# Reading the interface of a minibinder with a phage tail assembly protein

The target is a phage tail assembly protein from Desulfovibrionaceae, possibly just one domain of it.

Target sequence: MPQTKEIKSGIPQDDNVFTLSAPYTTPAGEELKEVRPKTRFTVRDMREVNRLTDRPEDYEIAGVAIMCGLPVEDLLDMDARDYMPLRDRFFDLVGAPKVVS

The starting design is an 81-residue minibinder with three helices.

Starting sequence: SSDSARESRKAIKKLKKAIRKLERKLKEAEEEGNEKKVKEYESIIRQAEKLLNKLENGEELTEEDEVLQFLILLYVHFPLQ

Modelled complex:
């Protein structure tokens, strides 16, 4: 019988929903209870980070914003206990520069 | 276009700043005797210098180069230290 688990095929699933520790009212006045982070971070997304900021020190929060589909302002006022897991997902998603011997 | 030239000059400036910061981190790792970090910073600096050289020669970055540039600039401010 063929294997039908879709997670290994790379197709996004709703199990990537991140539920905030408590409802959060954004600066725009909207209530946010959950976030649906991207499962891939592409070169197009990296170009979008560069469009959002000229400062590499802001790449983290701009990247998290793009991953989550939220404006940076929503992340700036988010509880750090919710932001940090999202930040960790972002770093997992983009990886790190590899050591080349 | 003039926008492409501007973006290249910005990238060159960012990479030069990143290399200087990485060189400071390398020196700190050497003084601490942290051989793993020394090798990591040396590798990242070599890769950053290759990208800088491509940009200074007017070469277009490939998508692989763009990914590497993004990661280098991102991780300058985060813990390889």
């Amino acid at each position: 019988m063929p294997q039908t688990k879709e997670i290994k095929s790379g197709i996004p699933q709703d199990d990537n929903v991140f539920t905030l520790s408590a409802p959060y009212t954004t600066p725009a006045g909207e209530e946010l209870k959950e976030v649906r982070p991207k499962t891939r971070f592409t070169v197009r997304d990296m170009r979008e980070v560069n469009r959002l900021t000229d400062r590499p020190e802001d790449y983290e929060i701009a990247g998290v914003a793009i991953m989550c589909g939220l404006p940076v302002e929503d992340l700036l006022d988010m509880d750090a206990r919710d932001y940090m897991p999202l930040r960790d997902r972002f770093f997992d998603l983009v990886g790190a520069p590899k050591v080349v011997s | 276009s003039s926008d492409s030239a501007r973006e290249s000059r910005k990238a060159i400036k960012k990479l030069k700043k990143a290399i200087r910061k990485l060189e400071r981190k390398l020196k700190e790792a050497e003084e601490e005797g942290n051989e793993k970090k020394v090798k990591e910073y040396e590798s990242i600096i070599r890769q950053a210098e290759k990208l800088l050289n491509k940009l200074e020669n007017g070469e277009e970055l490939t998508e692989e180069d763009e990914v590497l540039q993004f990661l280098i600039l991102l991780y300058v401010h985060f813990p390889l230290q």

The site on the target includes a hydrophobic patch (F41, M46, V49, Y59, F90, F91 and V94), a more polar flank (R47, N50, D54, P56, E57 and E60) and a C-terminal tail from G95 to S101. Binder helix 3 lies across the patch, helix 1 meets the flank, and helix 2 meets the tail.

All structures and outcomes here come from computation, not experiment. Each variant mutates the binder and is compared with the working design, the best one up to that point.

## 1. F70Y

Binder F70, in helix 3, nestles among target F41, M46, V49, Y59 and F90. Carrying F70Y, the complex is predicted to be less stable than the starting design's, so F70 stays. Tyrosine reaches the same residues, but its hydroxyl probably pays a price for leaving water and entering a hydrophobic pocket.

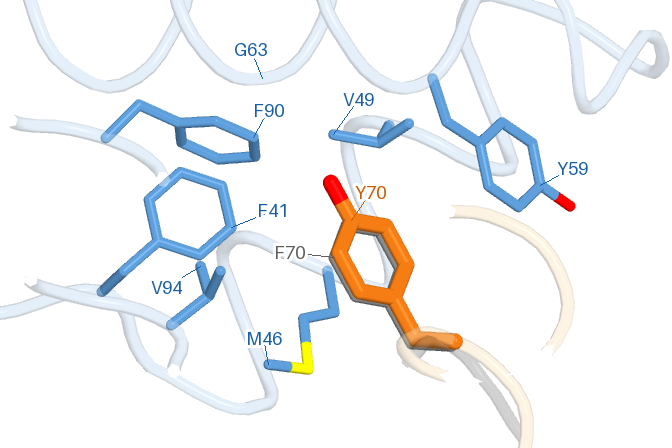
F70Y beside target F41, M46, V49, Y59 and F90, with the old side chain gray, the new one orange and target residues blue. Throughout, dashed lines are the polar contacts of just the one model drawn; some don't hold up in repeat predictions, and the text doesn't count them.

## 2. L74F

One turn along, binder L74 touches target Y59, E60, F90 and F91. Introduced into the working design, L74F produces a large loss in predicted binding and is discarded. The mutant cannot be placed reliably on the target, so there are no new contacts to read. The ring may be too bulky for a space that fits leucine.

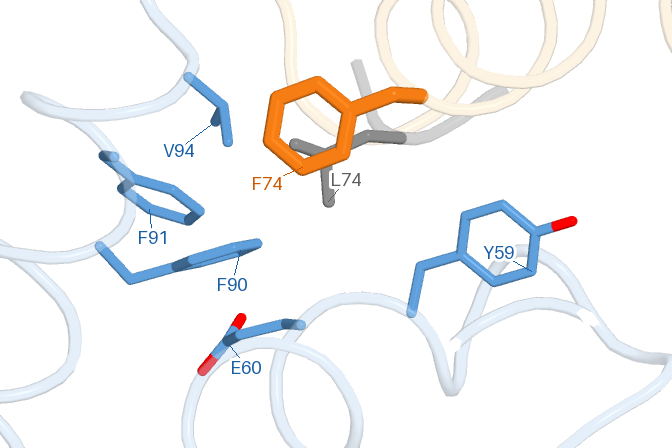
L74F with target Y59, E60, F90, F91 and V94.

## 3. F70L

F70L puts a smaller, aliphatic side chain into the pocket lined by target F41, M46, V49, Y59 and F90. The models suggest that it severely impairs binding, and F70 is retained. No dependable arrangement of the complex emerges. Hydrophobicity alone seems insufficient, perhaps because leucine cannot fill the space a ring occupies.

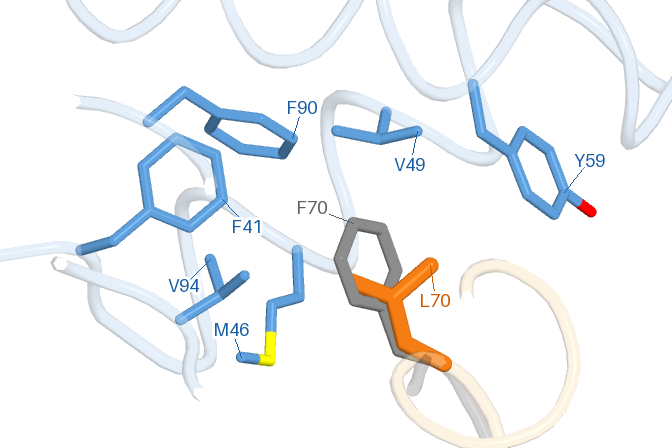
L replacing F at position 70 (F70L), among target F41, M46, V49, Y59, F90 and V94.

## 4. H77F

Binder H77, at the end of helix 3, rests against target P56 and E57. The H77F mutant is expected to bind more avidly and becomes the working design.

Phenylalanine keeps both neighbors, and its less polar ring plausibly suits the proline better. The binder also shifts, which may contribute. Its E7 and K10 reach target R51, and its K14 hydrogen-bonds to the backbone of target N50. Binder K10, S43 and Q47 let go of target D54, V99 and K98, respectively.

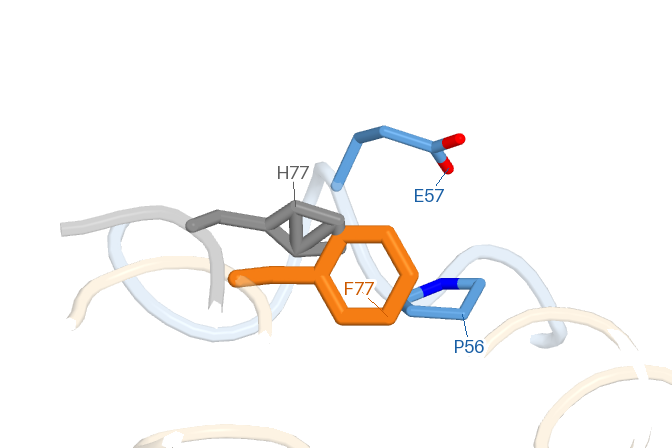
H77F next to target P56 and E57.

## 5. E63V

In the working design, E63 of helix 3 forms a salt bridge with target R47. With E63V, the modelled complex appears less stable, so glutamate stays. Valine touches target V43 instead, and binder E66 loses a backbone hydrogen bond to target N50. The new hydrophobic contact probably does not repay the lost charge pairing.

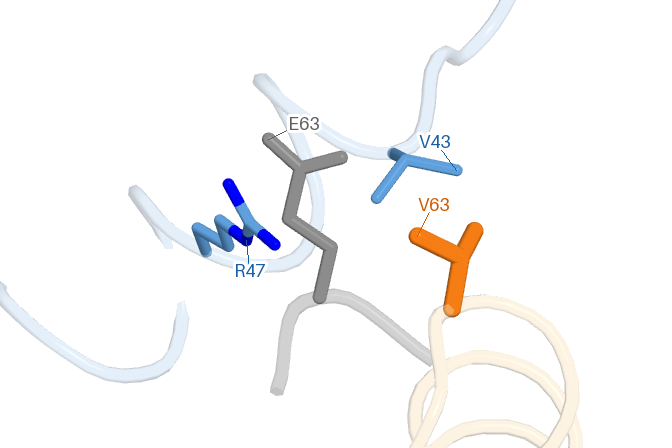
E63V with target V43 and R47.

## 6. L71Q

Since the shift, L71 of binder helix 3 only grazes target V99. L71Q produces a gain in predicted binding and joins H77F in the working design.

Glutamine hydrogen-bonds to the backbone of target V94 and lies along G95, A96 and P97. Backbone groups at the end of a helix often lack partners, and the amide likely supplies one. Elsewhere, the contacts with target R51 disappear, binder K10 and S43 regain target D54 and V99, and binder K14 moves its hydrogen bond from the backbone of target N50 to the side chain.

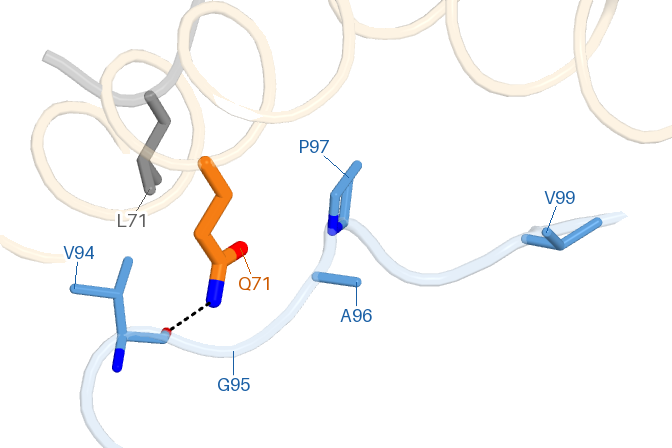
L71Q alongside target V94, G95, A96, P97 and V99.

## 7. V67E

Binder V67, in helix 3, leans on target M46. V67E is predicted to impair binding and is not kept. Glutamate still touches the methionine, while binder K14 loses its hydrogen bond to target N50. A charge is probably costly so close to the hydrophobic patch.

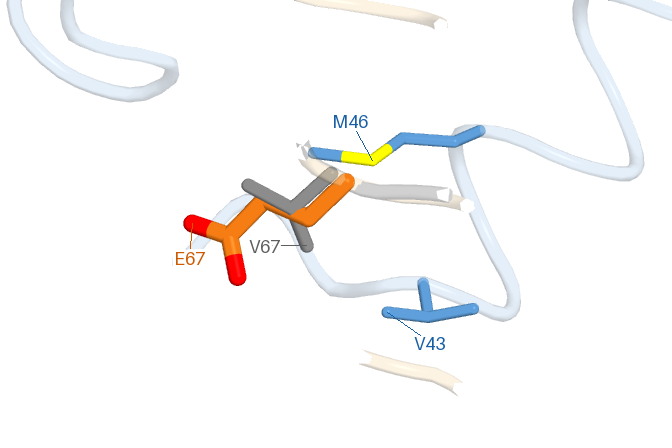
V67E near target V43 and M46.

## 8. Q71M

Binder Q71 bonds to the backbone of target V94 and touches G95 through P97. The Q71M mutant should, by prediction, bind far less avidly, so glutamine remains. Methionine touches target V94 and A96 without the hydrogen bond, and binder S43 and I44 lose target V99 and P97. Despite added contacts from helix 1, the looser hold on the tail is a likely cause.

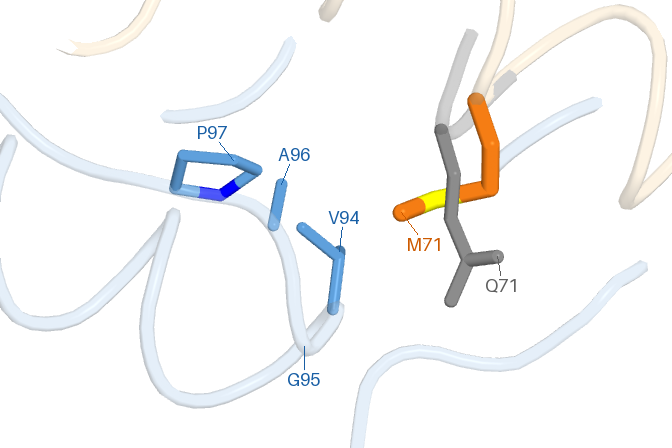
Q71M with target V94, G95, A96 and P97.

## 9. F70N

Binder F70 now touches target V94 as well as F41, M46, V49, Y59 and F90. Carrying F70N, the complex appears much less stable in the models, and the mutation is dropped. Asparagine hydrogen-bonds to target N50 and Y59 but abandons F41, V49, F90 and V94. The new bonds apparently cannot make up for an underfilled pocket, and all three substitutions suggest a need for a large, wholly nonpolar ring.

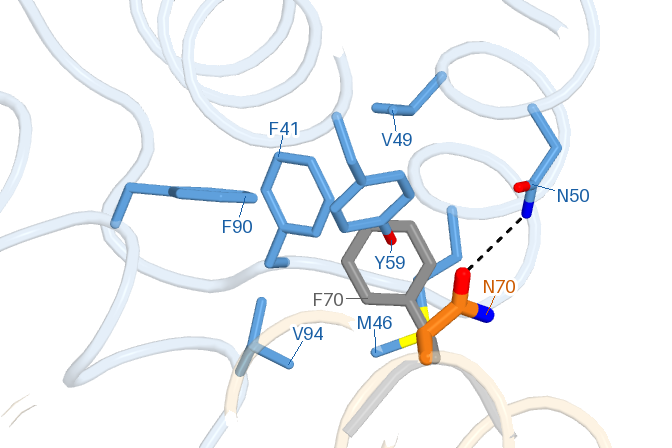
F70N among target F41, M46, V49, N50, Y59, F90 and V94.

## 10. K14W

Binder K14, in helix 1, hydrogen-bonds to target N50 and Y59 and touches P56. K14W produces a large loss in computed binding, so lysine stays. The models find no trustworthy placement for this mutant. A rigid, bulky indole probably cannot reach these polar partners as a flexible lysine does.

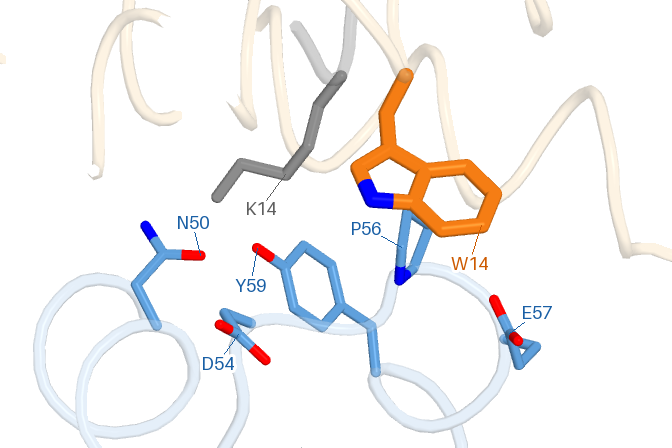
K14W facing target N50, D54, P56, E57 and Y59.

## 11. F77L

The ring of binder F77 covers target P56 and E57. F77L probably impairs binding, according to the models, and is set aside. Leucine touches the same residues, though binder F78 loses target E57. Since phenylalanine outperforms both histidine and leucine, this surface seems to prefer a side chain that is both flat and nonpolar.

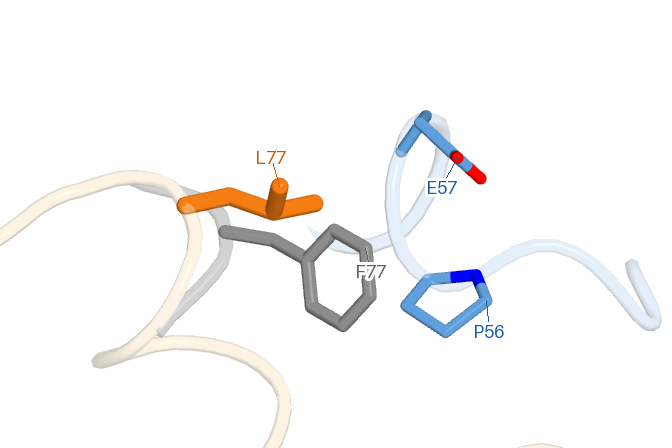
F77L against target P56 and E57.

## 12. K10Q

Binder K10, in helix 1, forms a salt bridge with target D54. The K10Q mutant is expected to bind about as well as the working design, which stays unchanged. Glutamine still touches target D54, and binder R6 takes over the salt bridge, probably compensating for the missing lysine.

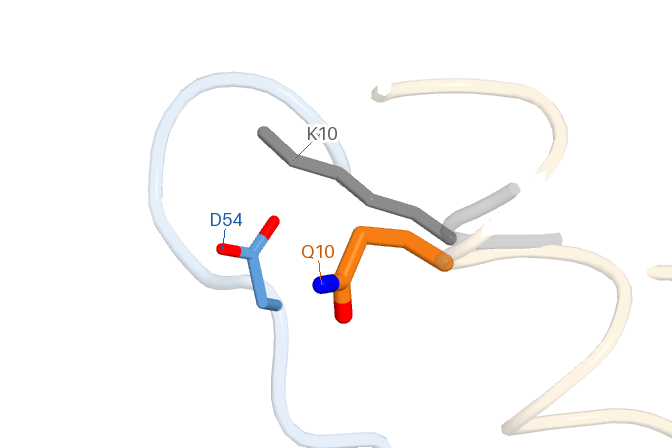
K10Q beside target D54.

## 13. R46E

Binder R46, in helix 2, hydrogen-bonds to the backbone of target V100. With R46E, the predicted complex is about as stable as before, and the mutation is not adopted. Glutamate makes no lasting contact with the target. A bond so near the tip of the tail is probably exposed to water and worth little.

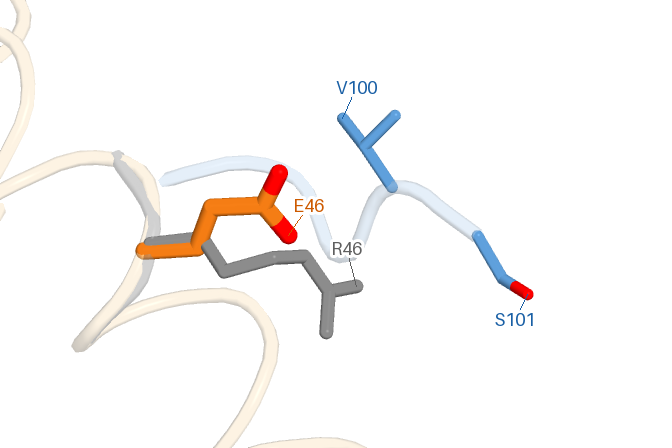
R46E near target V100 and S101.

## 14. N34K

Binder N34 sits in a loop and has no persistent contact with the target. N34K produces no appreciable change in predicted binding and is not carried forward. Lysine makes no regular contact either, so the added charge is presumably too remote to matter.

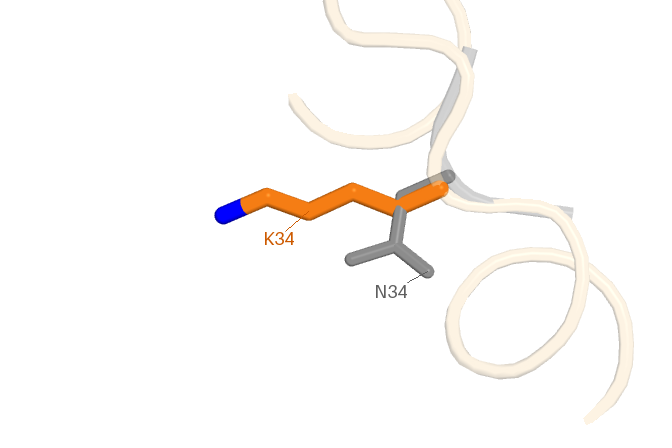
N34K, with no target residue close enough to be drawn.

## 15. Q71K

Q71K places a charged amine where the binder's amide bonds to the backbone of target V94. It is predicted to impair binding, so Q71 stays. Lysine lies along target V94 through P97 without that bond, and binder L68 loses target P97. Leucine, methionine and lysine all lack the bond and all fall short of glutamine, which supports its importance. The contacts do not clearly explain why lysine costs less than methionine.

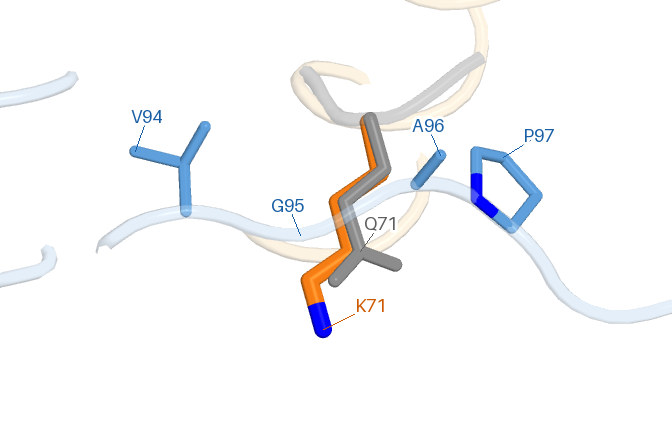
Q71K alongside target V94, G95, A96 and P97.

## 16. V76A

Binder V76 belongs to helix 3 but does not consistently touch the target. The V76A mutant is expected to bind much as the working design does, and valine is left in place. Alanine also stays clear of the target, which likely explains the indifference.

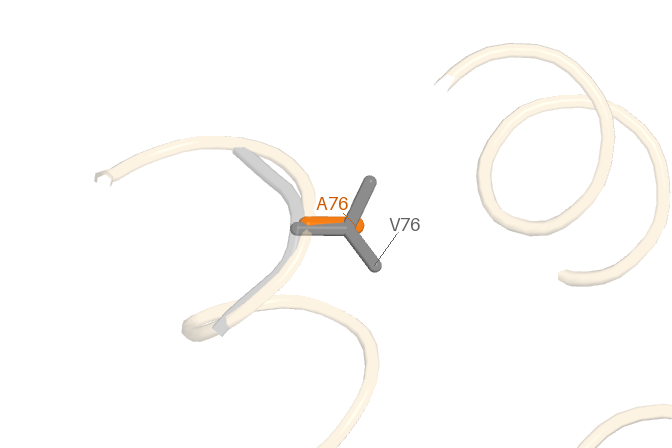
V76A, with no target residue within drawing range.

## 17. K10N

K10N puts a short, neutral amide in place of the binder lysine paired with target D54. The modelled complex appears about as stable as that of the working design, so K10 remains. Asparagine hydrogen-bonds to target D54, and binder R6 again supplies the salt bridge. As with glutamine, the neighboring arginine seems to make the lysine dispensable.

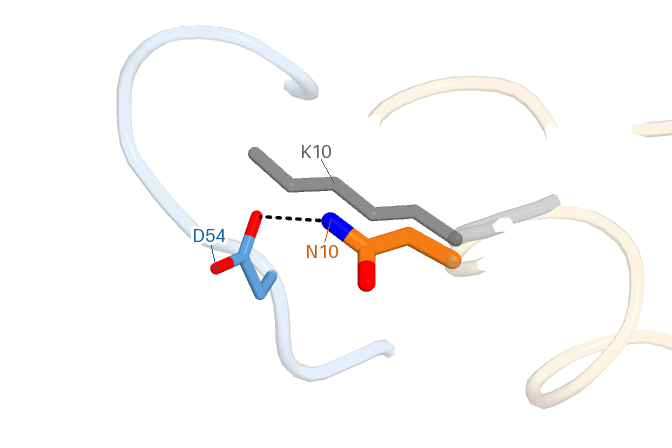
K10N beside target D54.

## The final design

The best design overall carries L71Q/H77F. Its interface is modelled with confidence, and it is predicted to bind far better than the starting design.

Final sequence: SSDSARESRKAIKKLKKAIRKLERKLKEAEEEGNEKKVKEYESIIRQAEKLLNKLENGEELTEEDEVLQFQILLYVFFPLQ

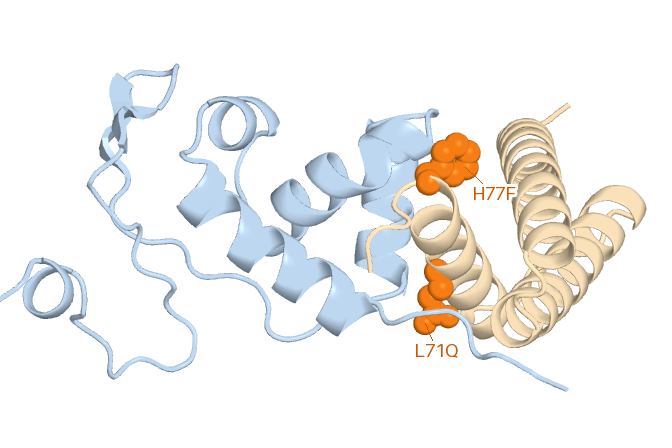
The whole final complex, with the target pale blue, the binder pale orange and the side chains changed by L71Q/H77F as orange spheres.

## What this target wants from a binder

The predictions favor an interface carried by helix 3 and fitted closely to the hydrophobic patch. They prefer phenylalanine at binder position 70, in the pocket around target M46, Y59 and F90, with leucine at 74 and valine at 67 beside it. At the edges, they favor phenylalanine at 77 over target P56, glutamine at 71 to bond with the backbone of target V94, glutamate at 63 near target R47, and lysine at 14 for target N50 and Y59.

They disfavor a smaller or more polar side chain at binder position 70, bulky rings at 74 or 14, a negative charge at 67, and loss of the amide at 71 or the charge at 63. Binder positions 34, 46 and 76 tolerate the substitutions tried, and position 10 accepts a neutral amide, probably because binder R6 can pair with target D54.